# Reshaping a minibinder for ureidoglycolate hydrolase

The starting design is a 73-residue minibinder whose helices and loops lie across strands and loops of its target, ureidoglycolate hydrolase from a Deltaproteobacteria bacterium. All structures and binding outcomes here come from computation, not measurement.

Target sequence: MKIEKYPCMNLSQLPSELGQAVIRPSGEPTFKADILSYWDGIGTWQISGETGIGWFELNRRPFLGEEVERHALTPEALLCFEGAAACLVGKAKDPDTLNEGDFRAFHLEAGQGIIFPPGVWHALPFPVTEKAVFWVIFRKGTAQGDLQAVNVRQNRNFEFQIVF

Starting binder sequence: DLDDIFTPEQIERLNAPYRNSRRPQYRYENYPYYYKDLIERYDDPDLGVDDLRQYLGLTEEQQERLRAYLERR

Predicted starting complex, target first:
């Protein structure tokens, strides 16, 4: 049985079509004073309707996966608060055309995040620590009403492993 | 045999990730034997050992025996 292997890459390598990397800013702050440095706009997203903040806890598990999901009506900010994880991300127009070449894996640690555009596919993160905890910021109710999930092993004849 | 490689605690940990999932696509019906199906998914012995070494805290002996199992199947 074949498993597609995705090397876990540095988040700074995230292609813009897959999302915005939210990382520690470099360069000149927007505003600087003796007590603070502030960088405006290190990530931006537009949410229609009521914005919600979710609390998302994931436990360590083997780096084998078979499912990806997306949200059509909202971008999603996935902001790591505790621990670290690998995140598989991909873009395809049609769930029937998902294939292994559409995906890449990225490392997120506490203080980092990804903002997915609407419709961008992602797997549940794989903690590399015993636990990883995230703020999830998207349209309230998205997990209940705007979730498309695909089992890529059953439907596309590949499954995946994140490798380091 | 896989039962000879892993401790009961390691087997329970391998079986645990999706045991009680409320999402139908994550539920596993062949508990407590899910770990056998999981092990068979690794198609590269070295990558399989690397993944499980970290997750289970495998001893060097367990790593060697697991690698041999994956290479032989």
């Amino acid at each position: 049985m074949k498993i597609e292997k995705y090397p876990c890459m540095n988040l700074s390598q995230l292609p813009s079509e897959l999302g915005q990397a939210v990382i520690r800013p470099s360069g000149e702050p927007t505003f600087k004073a003796d007590i603070l440095s502030y960088w405006d706009g290190i990530g931006t997203w537009q949410i229609s309707g009521e914005t919600g903040i979710g609390w998302f806890e994931l436990n360590r598990r083997p780096f084998l996966g078979e499912e990806v999901e997306r949200h059509a009506l909202t971008p999603e900010a996935l902001l790591c608060f505790e621990g670290a994880a690998a995140c598989l991300v991909g873009k395809a127009k049609d769930p029937d055309t998902l294939n292994e070449g559409d995906f890449r894996a990225f490392h997120l640690e506490a203080g980092q995040g990804i903002i997915f555009p609407p419709g961008v596919w992602h797997a549940l993160p794989f903690p590399v620590t015993e636990k990883a905890v995230f703020w999830v910021i998207f349209r309230k109710g998205t997990a209940q009403g705007d979730l498309q999930a695909v089992n890529v092993r059953q439907n596309r004849n590949f499954e995946f492993q994140i490798v380091f | 045999d896989l039962d000879d490689i892993f401790t009961p605690e390691q087997i329970e940990r391998l079986n645990a990730p999706y045991r009680n999932s409320r999402r139908p696509q994550y539920r596993y019906e062949n508990y407590p034997y899910y770990y056998k199906d999981l092990i068979e998914r690794y198609d590269d012995p070295d990558l399989g050992v690397d993944d499980l070494r970290q997750y289970l805290g495998l001893t060097e002996e367990q790593q060697e025996r697991l690698r041999a199992y994956l290479e032989r199947r």

The target's loop from R61 to E66 runs through the middle of the interface. Binder residues D51, L52 and Y55 gather around its P62, while L38, R41 and Y42 rest against its L64. To one side, the binder's D43 and L47 meet the target's K5. To the other, a long binder loop carrying R23, Q25 and Y26 faces the target's acidic E67 and E69.

Each trial starts from the best design so far, and its replacements are kept only if the result is superior by the score.

## Y26W

What does a larger aromatic ring do in place of the binder's Y26, which hydrogen-bonds to the target's E67 and lies against E67 and L124?

Predicted affinity is essentially unchanged, so tyrosine stays. Tryptophan still touches E67 but gives up the hydrogen bond and L124. Elsewhere, the binder's L38 reaches the target's P62 and its R41 loses a salt bridge to E66, so gains and losses may cancel.

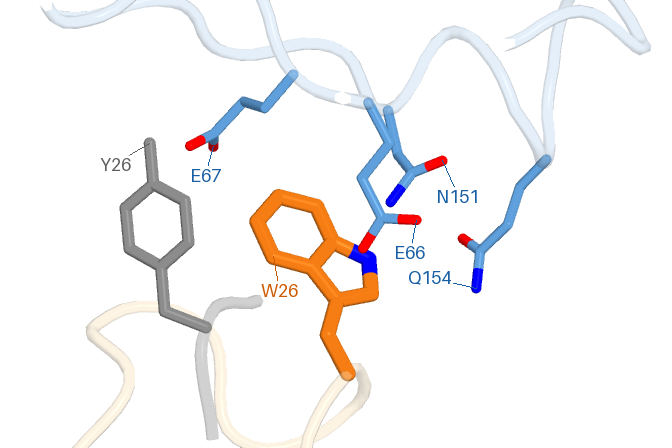
Y26W near the target's E66 and E67, with the old binder overlaid on the new pose, the old side chain gray, the new one orange and target residues blue. Each close-up shows one of several predicted models, with close polar atoms joined by dashes; the discussion ignores those that don't recur across predictions.

## R23K and Q25S

The binder's R23 forms salt bridges with the target's E67 and E69, and Q25 touches and hydrogen-bonds to E67. How do lysine and serine compare?

The pair is about level by the score and is not kept. Lysine holds only the E67 bridge, and serine makes no lasting contact. Some of these polar links seem dispensable.

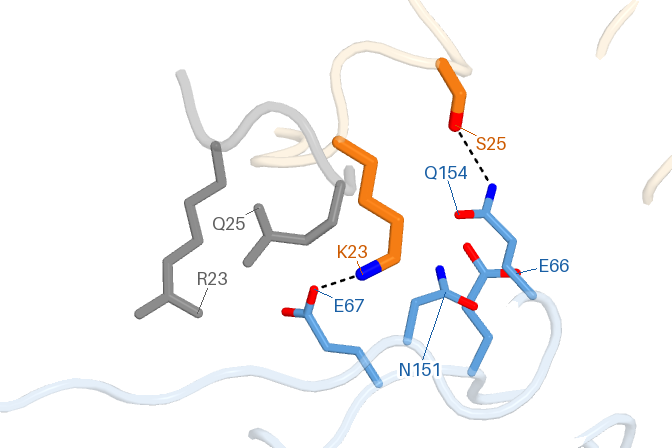
R23K and Q25S near the target's E66 and E67, with the old binder overlaid on the new pose.

## E29Y and D50E

Neither E29, in a binder loop, nor D50, in its third helix, steadily touches the target. What happens with tyrosine and glutamate there?

Predicted affinity increases, and both replacements carry forward. Y29 hydrogen-bonds to the target's E66, E50 makes no steady contact, and the binder's Y26 and D43 each lose some packing. Trading a negative charge for a hydrogen-bond donor near E66 is a plausible explanation, though neither replacement is tested alone.

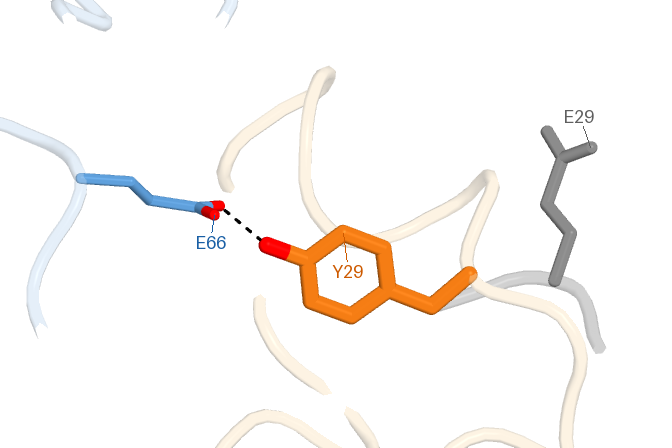
E29Y with the target's E66.

## R13H and R41V

In the binder's first helix, R13 pairs with the target's E130. In the second, R41 bridges to E66 and E159 while lying against L64 and the like-charged R153. Can histidine and valine stand in?

The variant is far inferior by the score, and its placement on the target becomes uncertain. Neither side chain offers arginine's reach or dependable charge, but the blame cannot be divided.

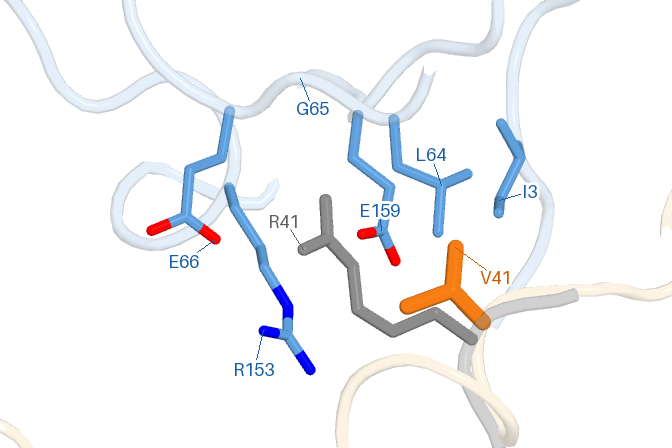
R41V near the target's L64, E66, R153 and E159, with the variant overlaid on the earlier pose.

## R41Y and Y42M

Next to the binder's salt-bridging R41, Y42 nestles against the target's L64 and Q161. What do tyrosine at 41 and methionine at 42 make of this patch?

Predicted affinity decreases sharply, and no reliable binding arrangement emerges. Losing the charge at 41, the flat ring at 42 or both could be responsible.

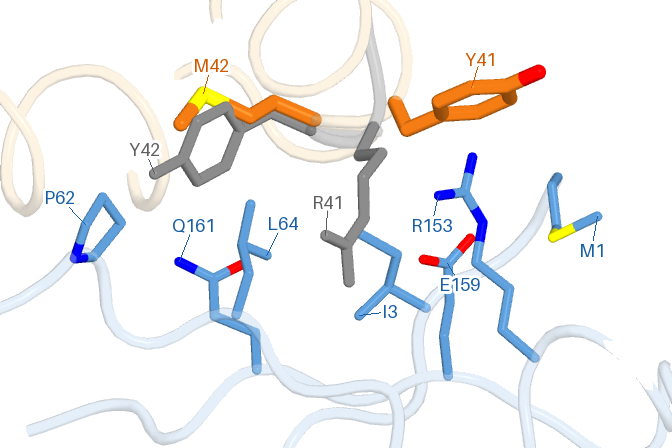
R41Y and Y42M near the target's L64, E159 and Q161, with the variant overlaid on the earlier pose.

## Y42R

What if the binder's Y42 alone changes, with arginine taking its place against the target's L64 and Q161?

This is far inferior by the score, with no trustworthy model of the complex. A flexible, charged side chain is probably a poor cover for the greasy L64.

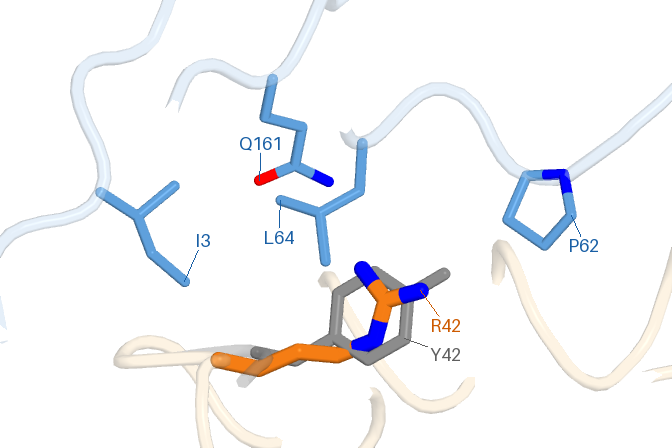
Y42R with the target's I3, P62, L64 and Q161.

## R41Y

The binder's R41 attracts the target's E66 and E159 but sits close to its positive R153. How does a neutral tyrosine fare by itself?

Predicted affinity decreases greatly. Tyrosine fits against L64, R153 and E159 and even hydrogen-bonds to R153, but the salt bridges are gone. They appear to be worth more than the new packing and the relief from repulsion.

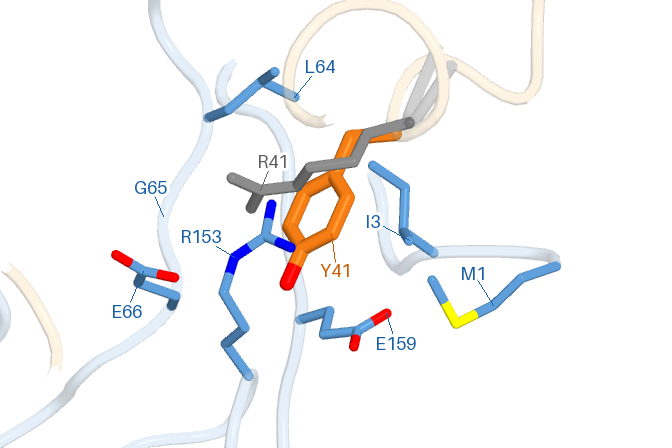
R41Y with the target's L64, E66, R153 and E159.

## D51H

D51, in the binder's third helix, touches the target's P62 and F63 and hydrogen-bonds to the F63 backbone. Can histidine do that job?

The design is far inferior by the score, and where it sits is unclear. Aspartate's compact carboxylate suits a backbone NH, and a bulkier ring probably cannot reproduce the geometry.

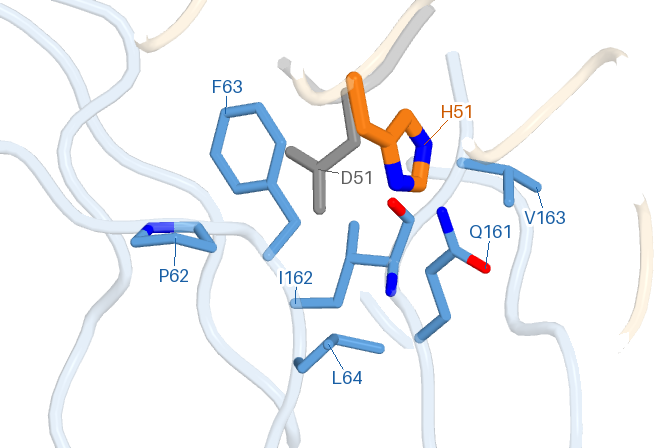
D51H near the target's P62, F63 and L64, with the variant overlaid on the earlier pose.

## R23D and Y42A

The binder's R23 pairs with the target's E67 and E69, while Y42 covers L64 and Q161. What follows from reversing the charge of one and trimming the other?

Predicted affinity decreases steeply, leaving no dependable pose. Aspartate would face acidic neighbors and alanine would leave L64 less covered, so either could contribute.

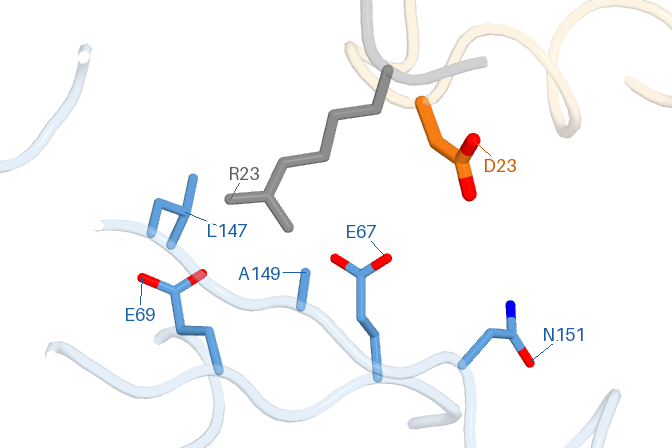
R23D near the target's E67 and E69, with the variant overlaid on the earlier pose.

## Y55R

The binder's Y55 lies along the target's R60, R61 and P62. How does arginine behave there?

It is far inferior by the score, and the complex cannot be modelled with confidence. An aromatic ring stacks well on proline and arginine, whereas an added positive charge is likely repelled by R60 and R61.

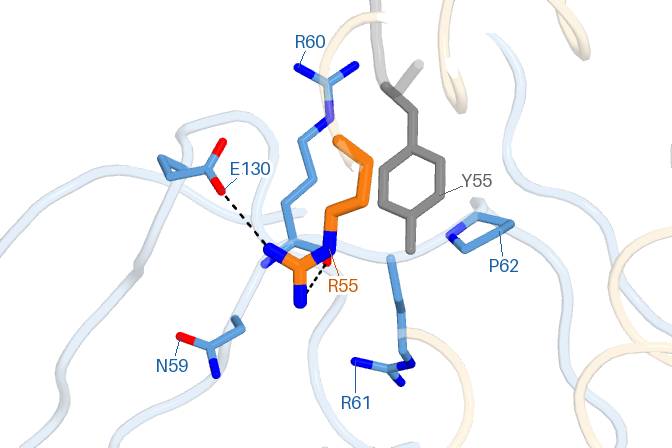
Y55R with the target's R60, R61 and P62.

## Y42F and L47F

The binder's Y42 meets the target's L64 and Q161. Nearby, L47 rests on K5 and V163, its backbone hydrogen-bonded to Q161. What about phenylalanine at both?

Predicted affinity decreases markedly, and the binder's position is left in doubt. The ring may be too bulky at 47, or the hydroxyl may matter at 42; this trial cannot separate the two.

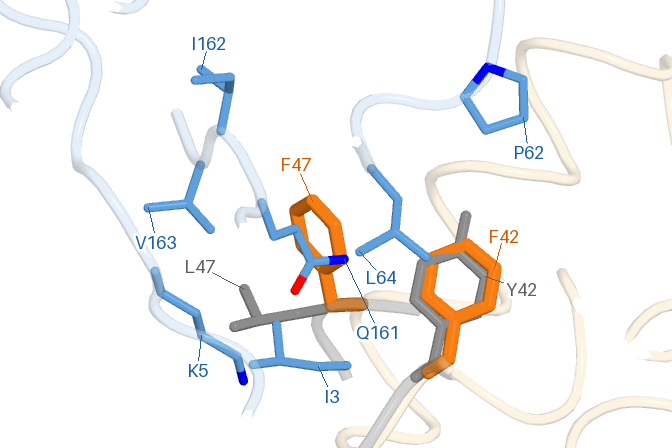
Y42F and L47F with the target's K5, L64, Q161 and V163.

## P17V

P17, in a binder loop, leans on the target's R61. What changes with valine?

The variant is far inferior by the score. Valine touches P62 instead, and the binder's R22 picks up the target's E69 and L124. However, binder residues Y18, R23 and Q25 lose their polar links to R61, E69 and E67, respectively. Proline's rigidity may hold this whole stretch in register.

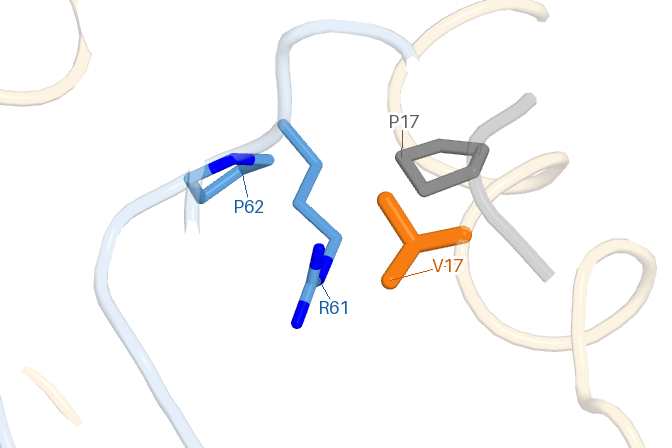
P17V with the target's R61 and P62.

## L52T

The binder's L52, in the third helix, presses against the target's P62. Is threonine an equivalent partner?

Predicted affinity decreases by a wide margin, with no convincing placement of the binder. Threonine is shorter, more polar and less suited to helices, any of which could loosen the fit around P62.

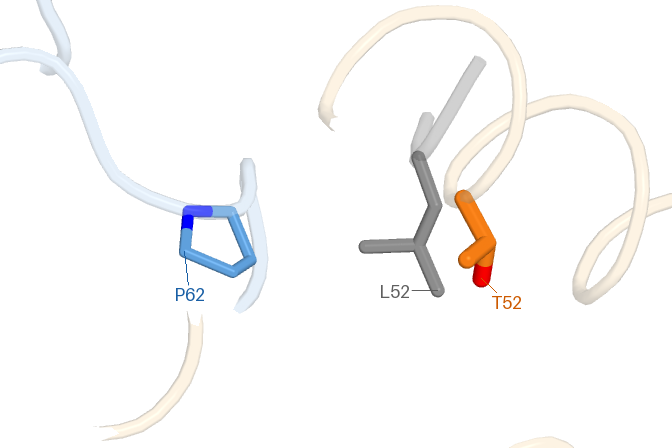
L52T with the target's P62.

## R13Q and R23V

The binder's R13 pairs with the target's E130, and R23 with E67 and E69. What is the effect of making both neutral?

The result is far inferior by the score. Neither new side chain keeps a steady contact, and the binder's Q25 lets go of E67. Lost charge pairing is the likely cause, although each arginine's share is unknown.

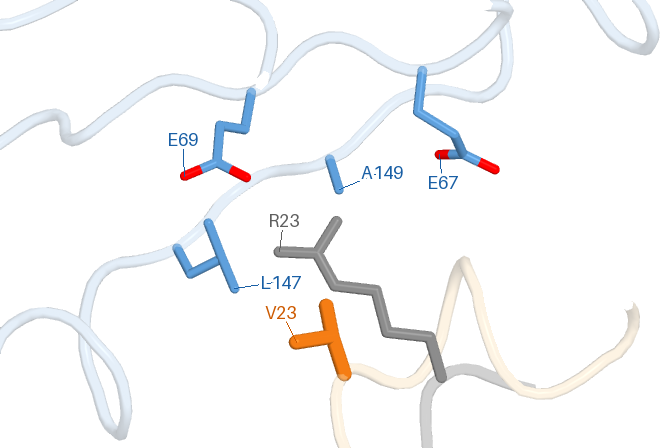
R23V with the target's E67, E69, L147 and A149.

## P17Y

Where the binder's P17 meets the target's R61, what does a broad tyrosine ring do?

Predicted affinity decreases substantially. Tyrosine touches both R61 and P62, and the binder's Q54 gains a hydrogen bond to the target's R60. Yet Y18, R23 and Q25 lose the same links as with valine, supporting the idea that proline shapes this binder loop.

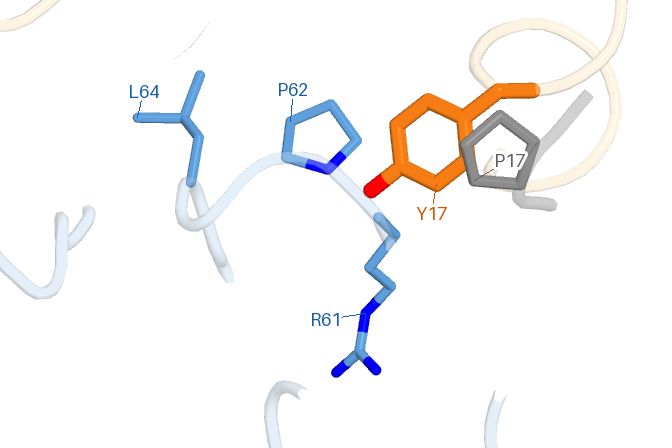
P17Y with the target's R61, P62 and L64.

## L47I

The binder's L47 sits on the target's K5 and V163 and makes a backbone hydrogen bond to Q161. Does moving the side chain's branch point matter?

Isoleucine is inferior by the score. It touches all of those residues, but the backbone hydrogen bond disappears and the binder's L52 leaves the target's P62. Branching next to the backbone may nudge the third helix out of place.

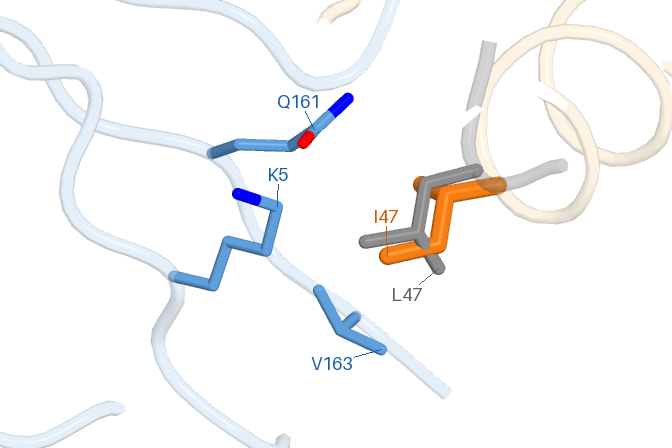
L47I with the target's K5, Q161 and V163.

## R23K and R41Y

The binder's R23 bridges to the target's E67 and E69, and R41 to E66 and E159. How do lysine and tyrosine work in combination?

Predicted affinity decreases heavily, and no pose is well supported. R41Y is costly enough alone to account for such a drop, so this says little about lysine.

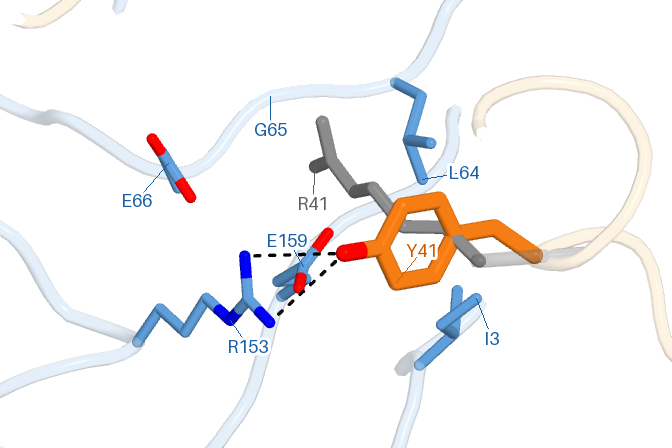
R41Y with the target's L64, E66, R153 and E159.

## Q25G

The binder's Q25 hydrogen-bonds to the target's E67. What happens with no side chain at all?

The design is superior by the score, and G25 is kept. Glycine makes no steady contact, but its neighbors rearrange: Y26 settles against the target's E67 and hydrogen-bonds to E69, R27 reaches Q154, and R23 releases its E67 salt bridge. Since serine brought no gain when paired with R23K, glycine's backbone freedom may be what lets the loop reseat.

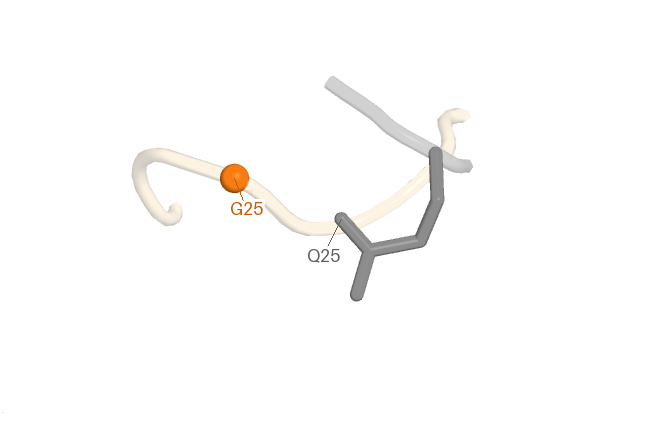
Q25G, with the old binder overlaid on the new pose and no target residue near enough to draw.

## R22Y

R22, in the same binder loop, has no steady partner on the target. Does tyrosine make a difference?

Predicted affinity increases, and Y22 is kept. It has no lasting target contact either, though the binder's R27 gains a hydrogen bond to the target's Q154. The contacts do not fully explain the gain, which may come through loop shape.

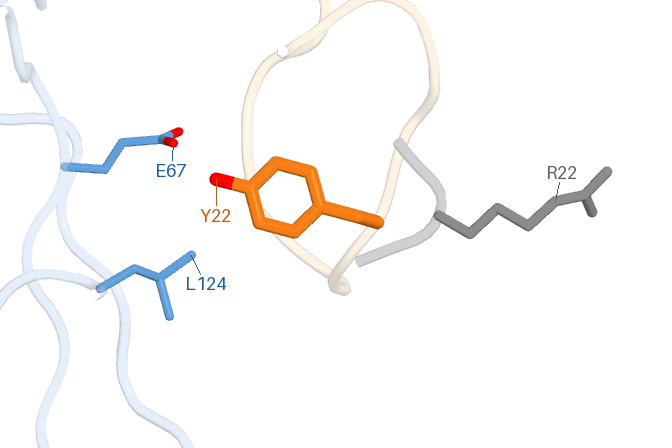
R22Y with the target's E67 and L124.

## The resulting design

The best design overall carries R22Y, Q25G, E29Y and D50E. It is far superior to the start by the score, and its interface is predicted with confidence.

Final binder sequence: DLDDIFTPEQIERLNAPYRNSYRPGYRYYNYPYYYKDLIERYDDPDLGVEDLRQYLGLTEEQQERLRAYLERR

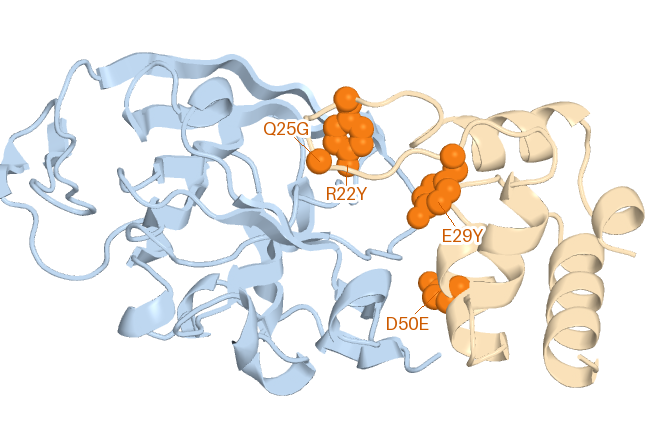
The whole final complex, with the target pale blue, the binder pale orange and side chains that differ from the start as orange spheres.

## What this target wants

The predictions favor close packing around the target's P62 and L64, using the binder's leucine at 52 and tyrosines at 42 and 55. They also favor aspartate at 51 and leucine at 47, which support hydrogen bonds to the target's F63 and Q161.

Toward the target's acidic residues, they favor arginine at binder position 41 and probably positive charges at 13 and 23, with tyrosines at 26 and 29 as hydrogen-bonding partners. The long binder loop does best with proline at 17, glycine at 25 and tyrosine at 22, apparently for reasons of shape.

The changes to avoid, by these predictions, are arginine in place of the packing tyrosines, branching next to the backbone at 47 or 52, a bulky ring at 51, and trading the charge at 41 or the proline at 17 for extra surface contact.